# Fitting a minibinder to a PadR-like transcriptional regulator

How does a small protein cover a surface that is partly charged and partly greasy? Burying nonpolar groups is generally favorable, but taking water away from a charge is costly unless a partner replaces it. Our site, on a PadR-like family transcriptional regulator from Maricaulaceae, poses both problems. Its helices display glutamate, tyrosine and arginine, its strands put tryptophan near lysine, and an adjoining loop mixes prolines with polar residues.

Target sequence: MNLDSWKSQMRKGAAEFAVLSALRDGELYGVELVARLTGADSVGLSEGTVYPLLRRLQSDGRLQARWEVNDNAPPRKYYSLTKAGREAVDGMAGFWSEFQTQLNLIVRA

Starting minibinder, 73 residues: NPGETMLERFERFRREALRITRERYREEQGYVDELLVEAIVGRAVDRAGQTGKGKEYPPFISVLLHVYDEMMQ

In silico complex, binder last:
Amino acid sequence: MNLDSWKSQMRKGAAEFAVLSALRDGELYGVELVARLTGADSVGLSEGTVYPLLRRLQSDGRLQARWEVNDNAPPRKYYSLTKAGREAVDGMAGFWSEFQTQLNLIVRA
Amino acid sequence: NPGETMLERFERFRREALRITRERYREEQGYVDELLVEAIVGRAVDRAGQTGKGKEYPPFISVLLHVYDEMMQ
């Protein structure tokens, strides 16, 4: 397995955790949420990964969305965590904390 | 439509965008993946909100144009 393939697997494995974590502090405008996940100096996800993932998480009941609609502006979609979403990201964060601590003992040894 | 709120008007346009996207997805792929159909429309709405200065098209028409562009890829 080459380095690029390994990086891709890492990003895919972290994608859901990244999305849910970005919403822990409250509701976000969808454009801003996507930009945080796909931008320079980010986890480097693609829009082709993020948009289907957002839809899946909404369908699974981990995210909820609302629309802001005005006469003279395009509609805006806002995302927030549901109770199930908050429980999921809290569990993921707990696992991640222990996992990365143990992995670092190996990597830095 | 008379008595229609802006939200109701948007929901009607959104349903139409989904219907068009689903039809074209089926025509091109031979099946429908509802998750990807929803993702295409969601991205189109976001792209319409990011279109440049001066807003060349009404908001709901911009969504449909972006759906069309995504399907022509």

Every structure and every change in binding described here comes from computation, not measurement. Mutations are always in the binder, and each mutant is built on and compared with the current lead, the best design up to that point.

## The target's strands and loop

Phe10Arg replaces a ring in binder helix 1 that rests against target Trp67, Val69 and Pro75. Due to this mutation, the predicted interaction is severely undermined, and the starting design remains the lead. No reliable bound structure emerges. The likely reason is that a charged side chain is a poor substitute for a flat hydrophobic ring among these nonpolar neighbors.

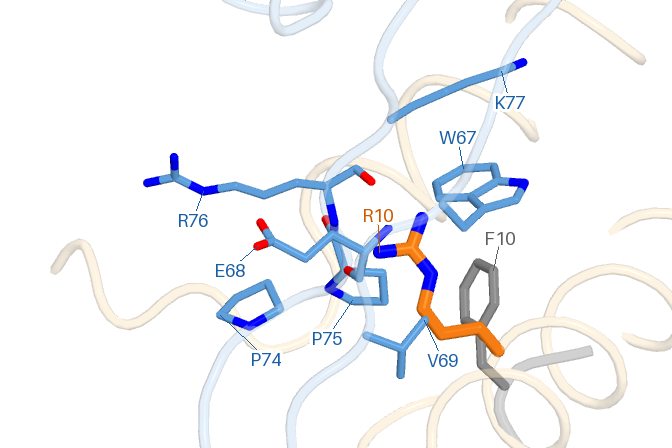
Phe10Arg laid onto the earlier pose near target Trp67, Val69 and Pro75, with the old side chain gray, the new one orange and target residues blue. Throughout, dashed lines are the polar contacts of just the one model drawn; some don't hold up in repeat predictions, and the text doesn't count them.

Lys55Gln removes a charge from a binder loop position with no consistent target contact. In the prediction, it neither helps nor hurts binding, and it is not kept. The glutamine also finds no partner, which probably explains the indifference, although binder Val45 slips away from target Pro75.

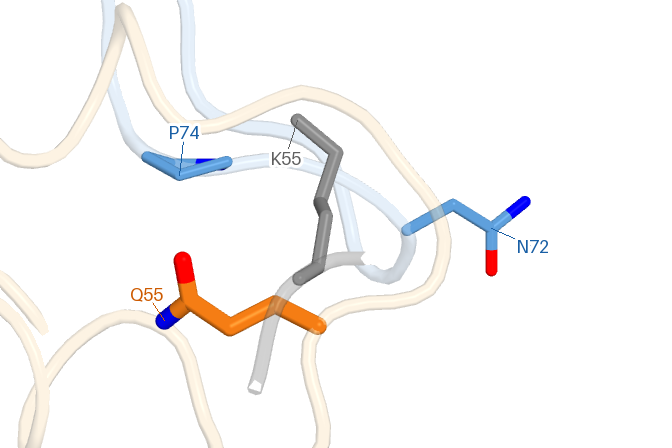
Lys55Gln, shown with target Asn72 and Pro74.

## Binder helix 2 and the loop beyond it

Gly42Arg + Val45Ala + Ala48Met alters helix 2, where Gly42 grazes target Tyr51, Val45 lies against target Trp67 and Pro75, and Ala48 meets target Pro74. Versus the current lead, this mutant is predicted to be much the weaker binder. It cannot be placed on the target with confidence. Crowding at positions 42 and 48 or lost packing at 45 could each contribute.

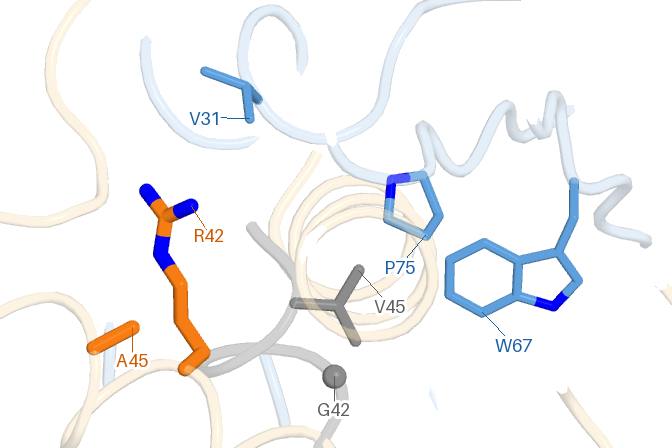
Gly42Arg + Val45Ala laid onto the earlier pose, with target Val31, Trp67 and Pro75.

Arg43Asp + Asp46Val + Ala48His changes the same helix. Binder Arg43 forms a salt bridge with target Glu47 and leans on target Tyr51. Binder Asp46 touches target Val31 and hydrogen-bonds to that same tyrosine, while Ala48 meets target Pro74. Due to these mutations, the modelled interaction is greatly undermined, leaving no dependable complex. An acid facing a glutamate and a missing hydrogen bond are both plausible causes, but their effects cannot be separated.

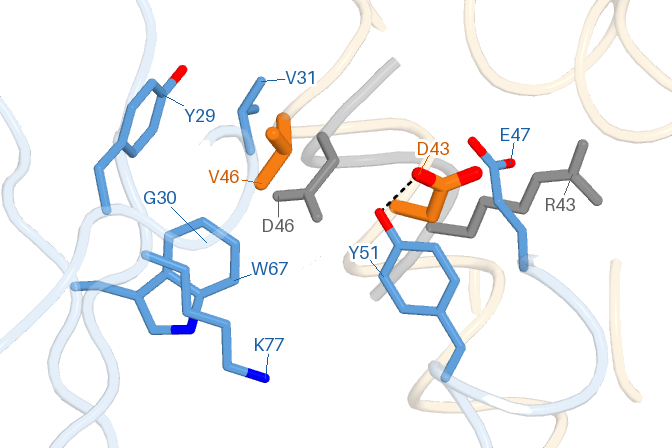
Arg43Asp + Asp46Val, with target Val31, Glu47 and Tyr51.

Gly54Tyr puts an aromatic ring in the binder loop, where the glycine makes no lasting target contact. Evaluated computationally, it helps binding greatly, and this mutant becomes the current lead. The tyrosine has no steady partner either, although a salt bridge appears between binder Arg9 and target Asp71. The contacts do not readily explain so large a gain. Replacing a flexible glycine may restrict the loop's shape, but that is conjecture.

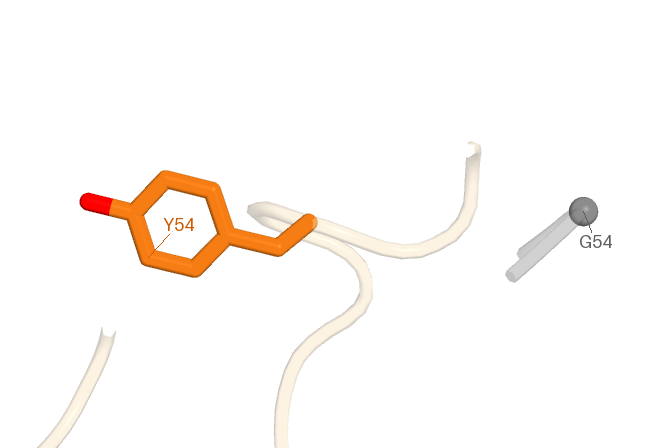
Gly54Tyr, with the old binder laid onto the new pose and no target residue close enough to draw.

## The target's helical face

Next comes Leu35His + Arg43His + Arg47Pro. In the current lead, Leu35 lies along target Arg55 and Arg56, Arg43 touches target Glu47 and Tyr51, and binder Arg47 forms a salt bridge with target Glu47. Versus that lead, the mutant is expected to be a far weaker binder. No trustworthy structure results. Proline lacks the backbone NH that a helix uses for hydrogen bonding, so it may distort helix 2, though either histidine could also fit poorly.

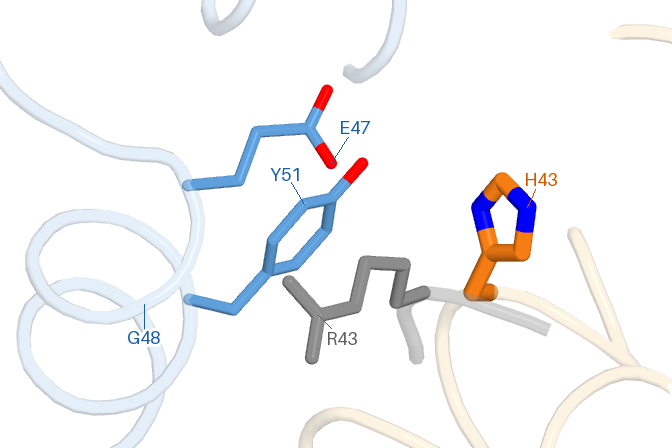
Arg43His laid onto the earlier pose, with target Glu47, Gly48 and Tyr51.

Asp46Met changes only the aspartate that sits against target Val31 and hydrogen-bonds to target Tyr51. Due to this mutation, the computed interaction is badly undermined, and the binder has no well-defined placement. Methionine is longer and a poor hydrogen-bond acceptor, so it probably leaves the tyrosine hydroxyl without a good partner.

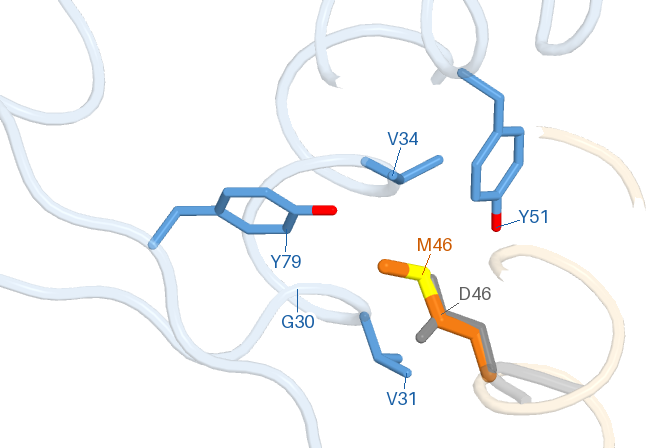
Asp46Met, with target Val31, Tyr51 and Tyr79.

Asp46Ile puts a compact, branched hydrocarbon in the same spot beside target Val31 and Tyr51. It hurts predicted binding severely, again without a convincing complex. Since flexible and branched nonpolar residues both fare badly, we can infer that hydrophobic contact does not make up for the aspartate's polar interaction.

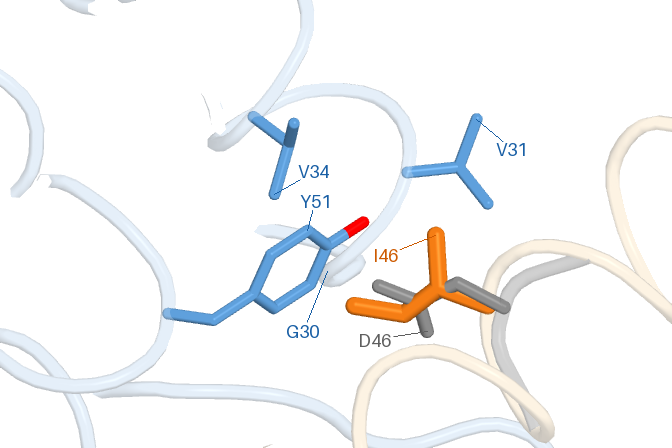
Asp46Ile, with target Val31, Val34 and Tyr51.

Glu38Leu replaces the helix 2 glutamate that lies against target Arg55 and forms a salt bridge with it. Versus the current lead, this mutant is predicted to bind far more weakly. Its position on the target is uncertain. Leucine could touch the arginine's carbon chain but cannot balance its charge, which suggests that the ion pair is what matters.

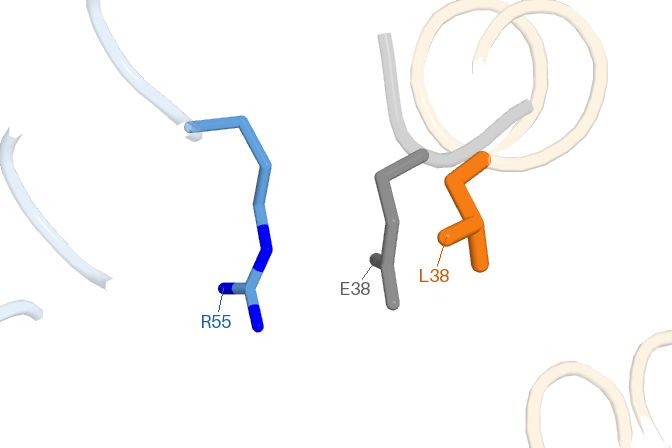
Glu38Leu laid onto the earlier pose, with target Arg55.

Arg47Val removes the helix 2 arginine at position 47, which forms a salt bridge with target Glu47. Due to this mutation, the predicted interaction is strongly reinforced, and the current lead now carries Arg47Val + Gly54Tyr.

The valine has no persistent target contact, but the interface shifts elsewhere. Binder Tyr54 settles against target Ala73 and Pro74, and binder Leu7 reaches target Val69. Meanwhile, binder Arg9, Leu36 and Ala48 loosen their hold on target Asp71, Pro52 and Pro74, respectively. The benefit may therefore be indirect, through better seating on the target loop. Compare this with Glu38Leu: seeing a salt bridge in a model does not tell us what it is worth.

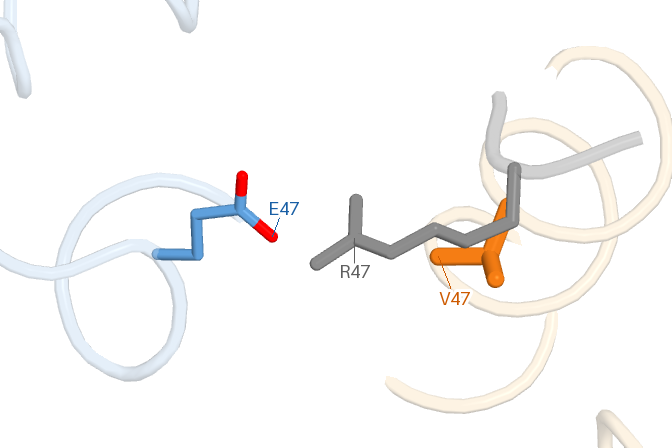
Arg47Val in the binder, shown with target Glu47.

## Across the site, from target Tyr51 to Trp67

Phe10Asn + Glu38Asn + Arg43Met replaces the ring resting on target Trp67, Val69 and Pro75, along with the salt-bridge partners of target Arg55 and Glu47. On computational evaluation, the combination hurts binding greatly and gives no credible bound arrangement. It probably sacrifices both nonpolar packing and charge pairing, in line with the single mutants at positions 10 and 38.

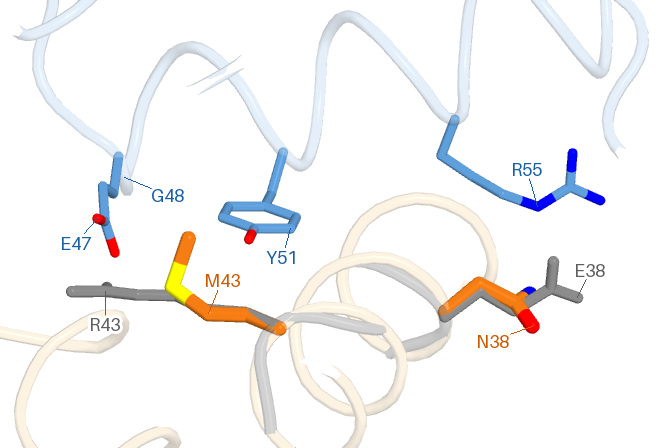
Glu38Asn + Arg43Met laid onto the earlier pose, with target Glu47, Tyr51 and Arg55.

Consider Leu7Pro + Asp46Ser + Tyr54Phe. In the lead, Leu7 touches target Val69, Asp46 engages target Val31 and Tyr51, and Tyr54 covers target Ala73, Pro74 and Pro75. Versus that design, the mutant is expected to be much the weaker binder.

Binder Pro7 keeps the leucine's contact, but Ser46 loses the hydrogen bond and only brushes target Trp67, while Phe54 retains just target Pro75. Binder Met6 gains a backbone hydrogen bond to target Asp71, yet helix 2 loses packing against target Pro52 and Arg56. Serine may be too short to reach the target tyrosine, although proline in helix 1 and the altered loop packing are also suspects.

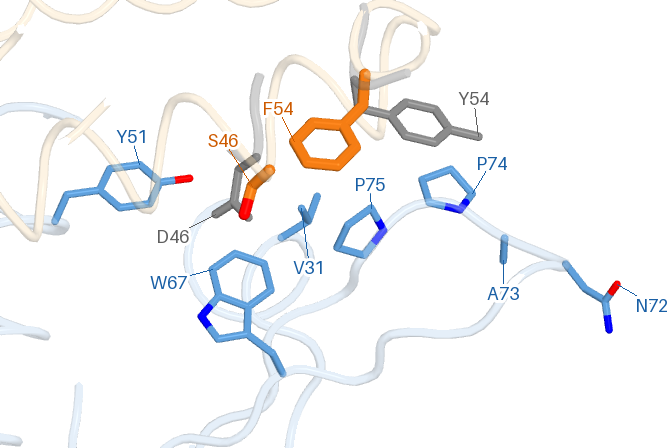
Asp46Ser + Tyr54Phe, with target Val31, Tyr51, Trp67 and Pro75.

Val45Phe enlarges the helix 2 residue that rests on target Trp67. With this mutation, the modelled interaction is essentially undisturbed, so the lead keeps its valine. The ring touches both target Trp67 and Pro75. Binder Leu35 moves from target Arg56 to Ser59, and binder Leu36 regains target Pro52. There seems to be room for a larger hydrophobic group, but no clear reward for it.

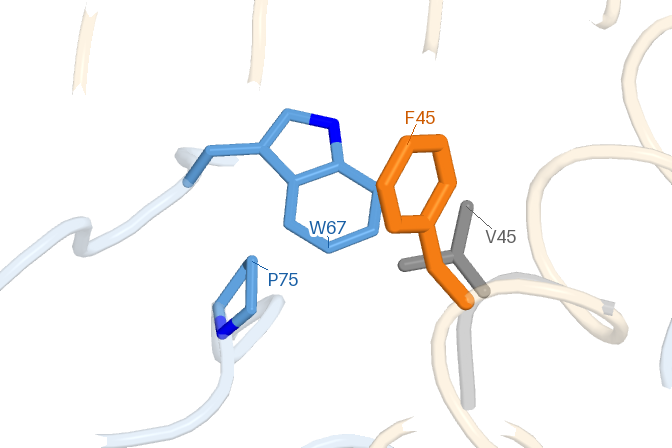
Val45Phe, with target Trp67 and Pro75.

## Around target Glu47 and Pro52

Leu35Trp + Arg43Lys + Asp46Ile changes the leucine beside target Arg55 and Arg56, the arginine paired with target Glu47, and the aspartate bonded to target Tyr51. In the prediction, it hurts binding severely, and no reliable complex is found. Asp46Ile was very damaging alone in an earlier lead and may be enough to explain this, so we learn little about the tryptophan or lysine.

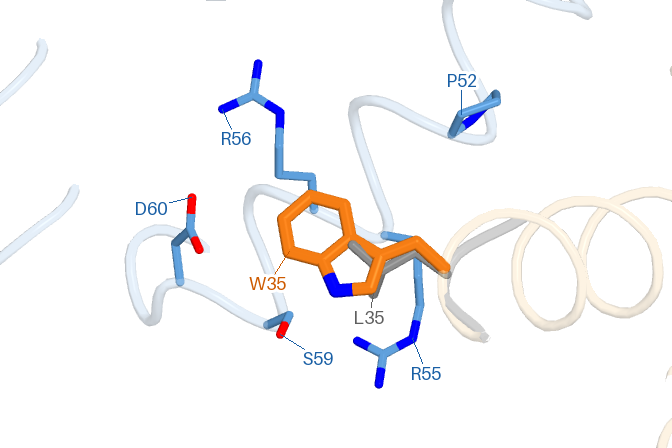
Leu35Trp laid onto the earlier pose, with target Pro52, Arg55, Arg56 and Ser59.

Leu36Met + Arg43Glu + Tyr54Arg replaces a leucine that skims target Pro52, the arginine against target Glu47 and Tyr51, and the tyrosine lying on the target loop. Versus the current lead, this mutant is predicted to be a far weaker binder. Binder Met36 does pack against target Pro52, but Glu43 puts a negative charge close to target Glu47, and Arg54 has no stable contact. Charge repulsion and lost loop packing probably outweigh any gain.

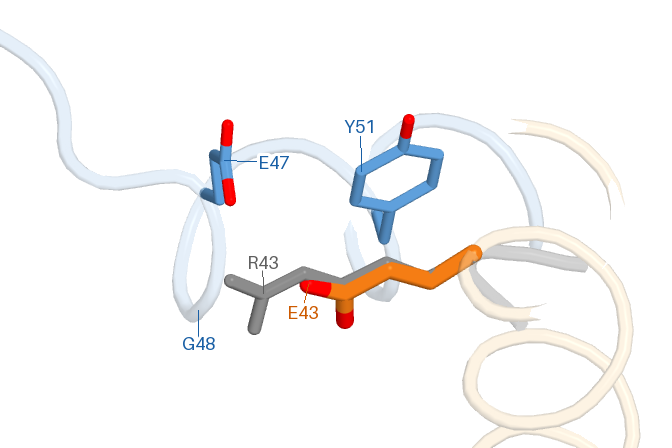
Arg43Glu, with target Glu47, Gly48 and Tyr51.

## Where binder helices 1 and 2 meet the target

Met6Phe + Phe10Ala + Glu38Asp alters the methionine along target Val69, Asn70 and Asp71, the ring on the patch around target Trp67, and the partner of target Arg55. Due to these mutations, the computed interaction is deeply undermined, with no clear bound position. Alanine likely leaves the nonpolar patch poorly covered, and aspartate may not reach as far as glutamate. The effect of the new ring at position 6 is unknown.

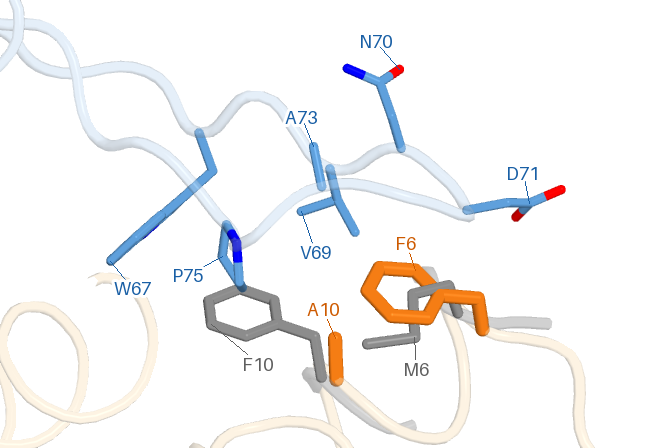
Met6Phe + Phe10Ala laid onto the earlier pose, with target Trp67, Val69, Asp71 and Pro75.

Met6Lys + Arg14Gln + Gly49Pro changes that same methionine, plus residues in glancing contact with target Trp67 and Pro74, respectively. The combination hurts predicted binding greatly. Binder Lys6 hydrogen-bonds to the backbone of target Asn70, Asp71 and Ala73, Gln14 stays peripheral, and Pro49 meets target Pro74. However, binder Phe10, Gln50 and Tyr54 lose contact with target Val69, Val31 and Pro75, respectively. Proline may disturb the end of helix 2, though no mutant tests it alone.

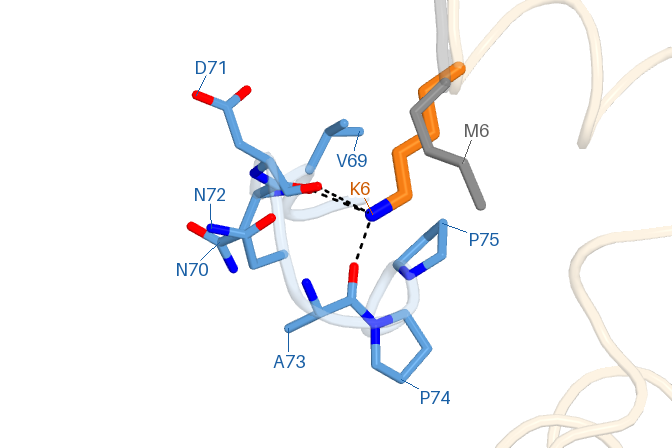
Met6Lys, with target Val69, Asn70, Asp71 and Ala73.

Arg14Lys + Gly42Asp + Val45Phe changes the arginine at the edge of target Trp67, the glycine that grazes target Tyr51, and the valine resting on target Trp67. Versus the current lead, this mutant is predicted to be the stronger binder, and all three mutations are kept.

Binder Asp42 packs against target Tyr51 and Lys77 and forms salt bridges with target Arg55 and Lys77. Binder Lys14 remains marginal, Phe45 lies on target Trp67, and Leu35 again trades target Arg56 for Ser59. Since Val45Phe alone made little difference, the aspartate is the likeliest source of the gain, although it is never tested separately. Its positive neighbors would also fit the poor result of the mutant containing Gly42Arg.

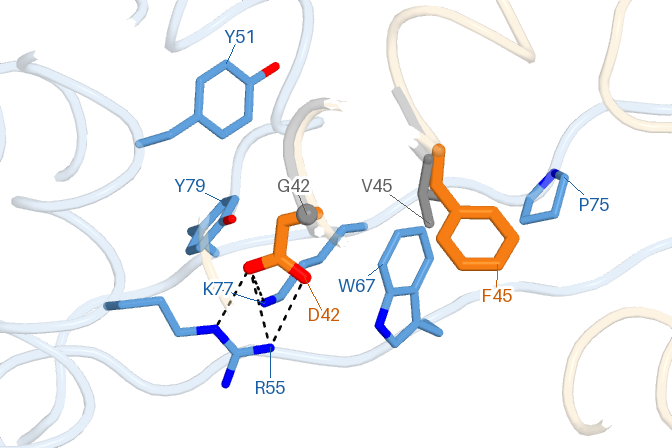
Gly42Asp + Val45Phe, with target Tyr51, Arg55, Trp67 and Lys77.

## The interface as a whole

The best design of the series carries Arg14Lys + Gly42Asp + Val45Phe + Arg47Val + Gly54Tyr. It is predicted to bind far better than the starting design, and its interface is modelled with confidence.

Final sequence: NPGETMLERFERFKREALRITRERYREEQGYVDELLVEAIVDRAFDVAGQTGKYKEYPPFISVLLHVYDEMMQ

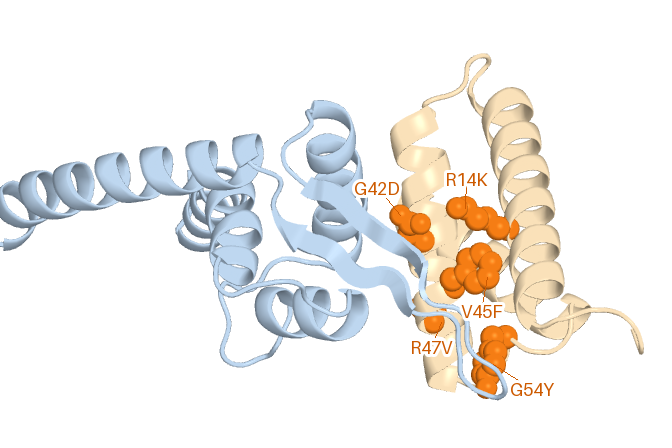
The whole final complex, with the target pale blue, the binder pale orange and side chains that differ from the start as orange spheres.

Along binder helix 2, the predictions favor closely matched polar groups. The firmest cases are Glu38, paired with target Arg55, and Asp46, hydrogen-bonded to target Tyr51. Combined mutants also support an acid at position 42, near target Arg55 and Lys77, and arginine at 43, facing target Glu47.

Against the target's strands and loop, the predictions favor aromatic and nonpolar surfaces: Phe10 on target Trp67, Val69 and Pro75, and Tyr54 along target Ala73 to Pro75. Binder position 45 accepts valine or phenylalanine, and position 47 does better with valine than with arginine.

They argue against a charged residue at binder position 10 and against nonpolar replacements at 38 or 46. More tentatively, they disfavor small residues at 10, prolines within the binder helices, and charges at 42 or 43 that match those of their target neighbors.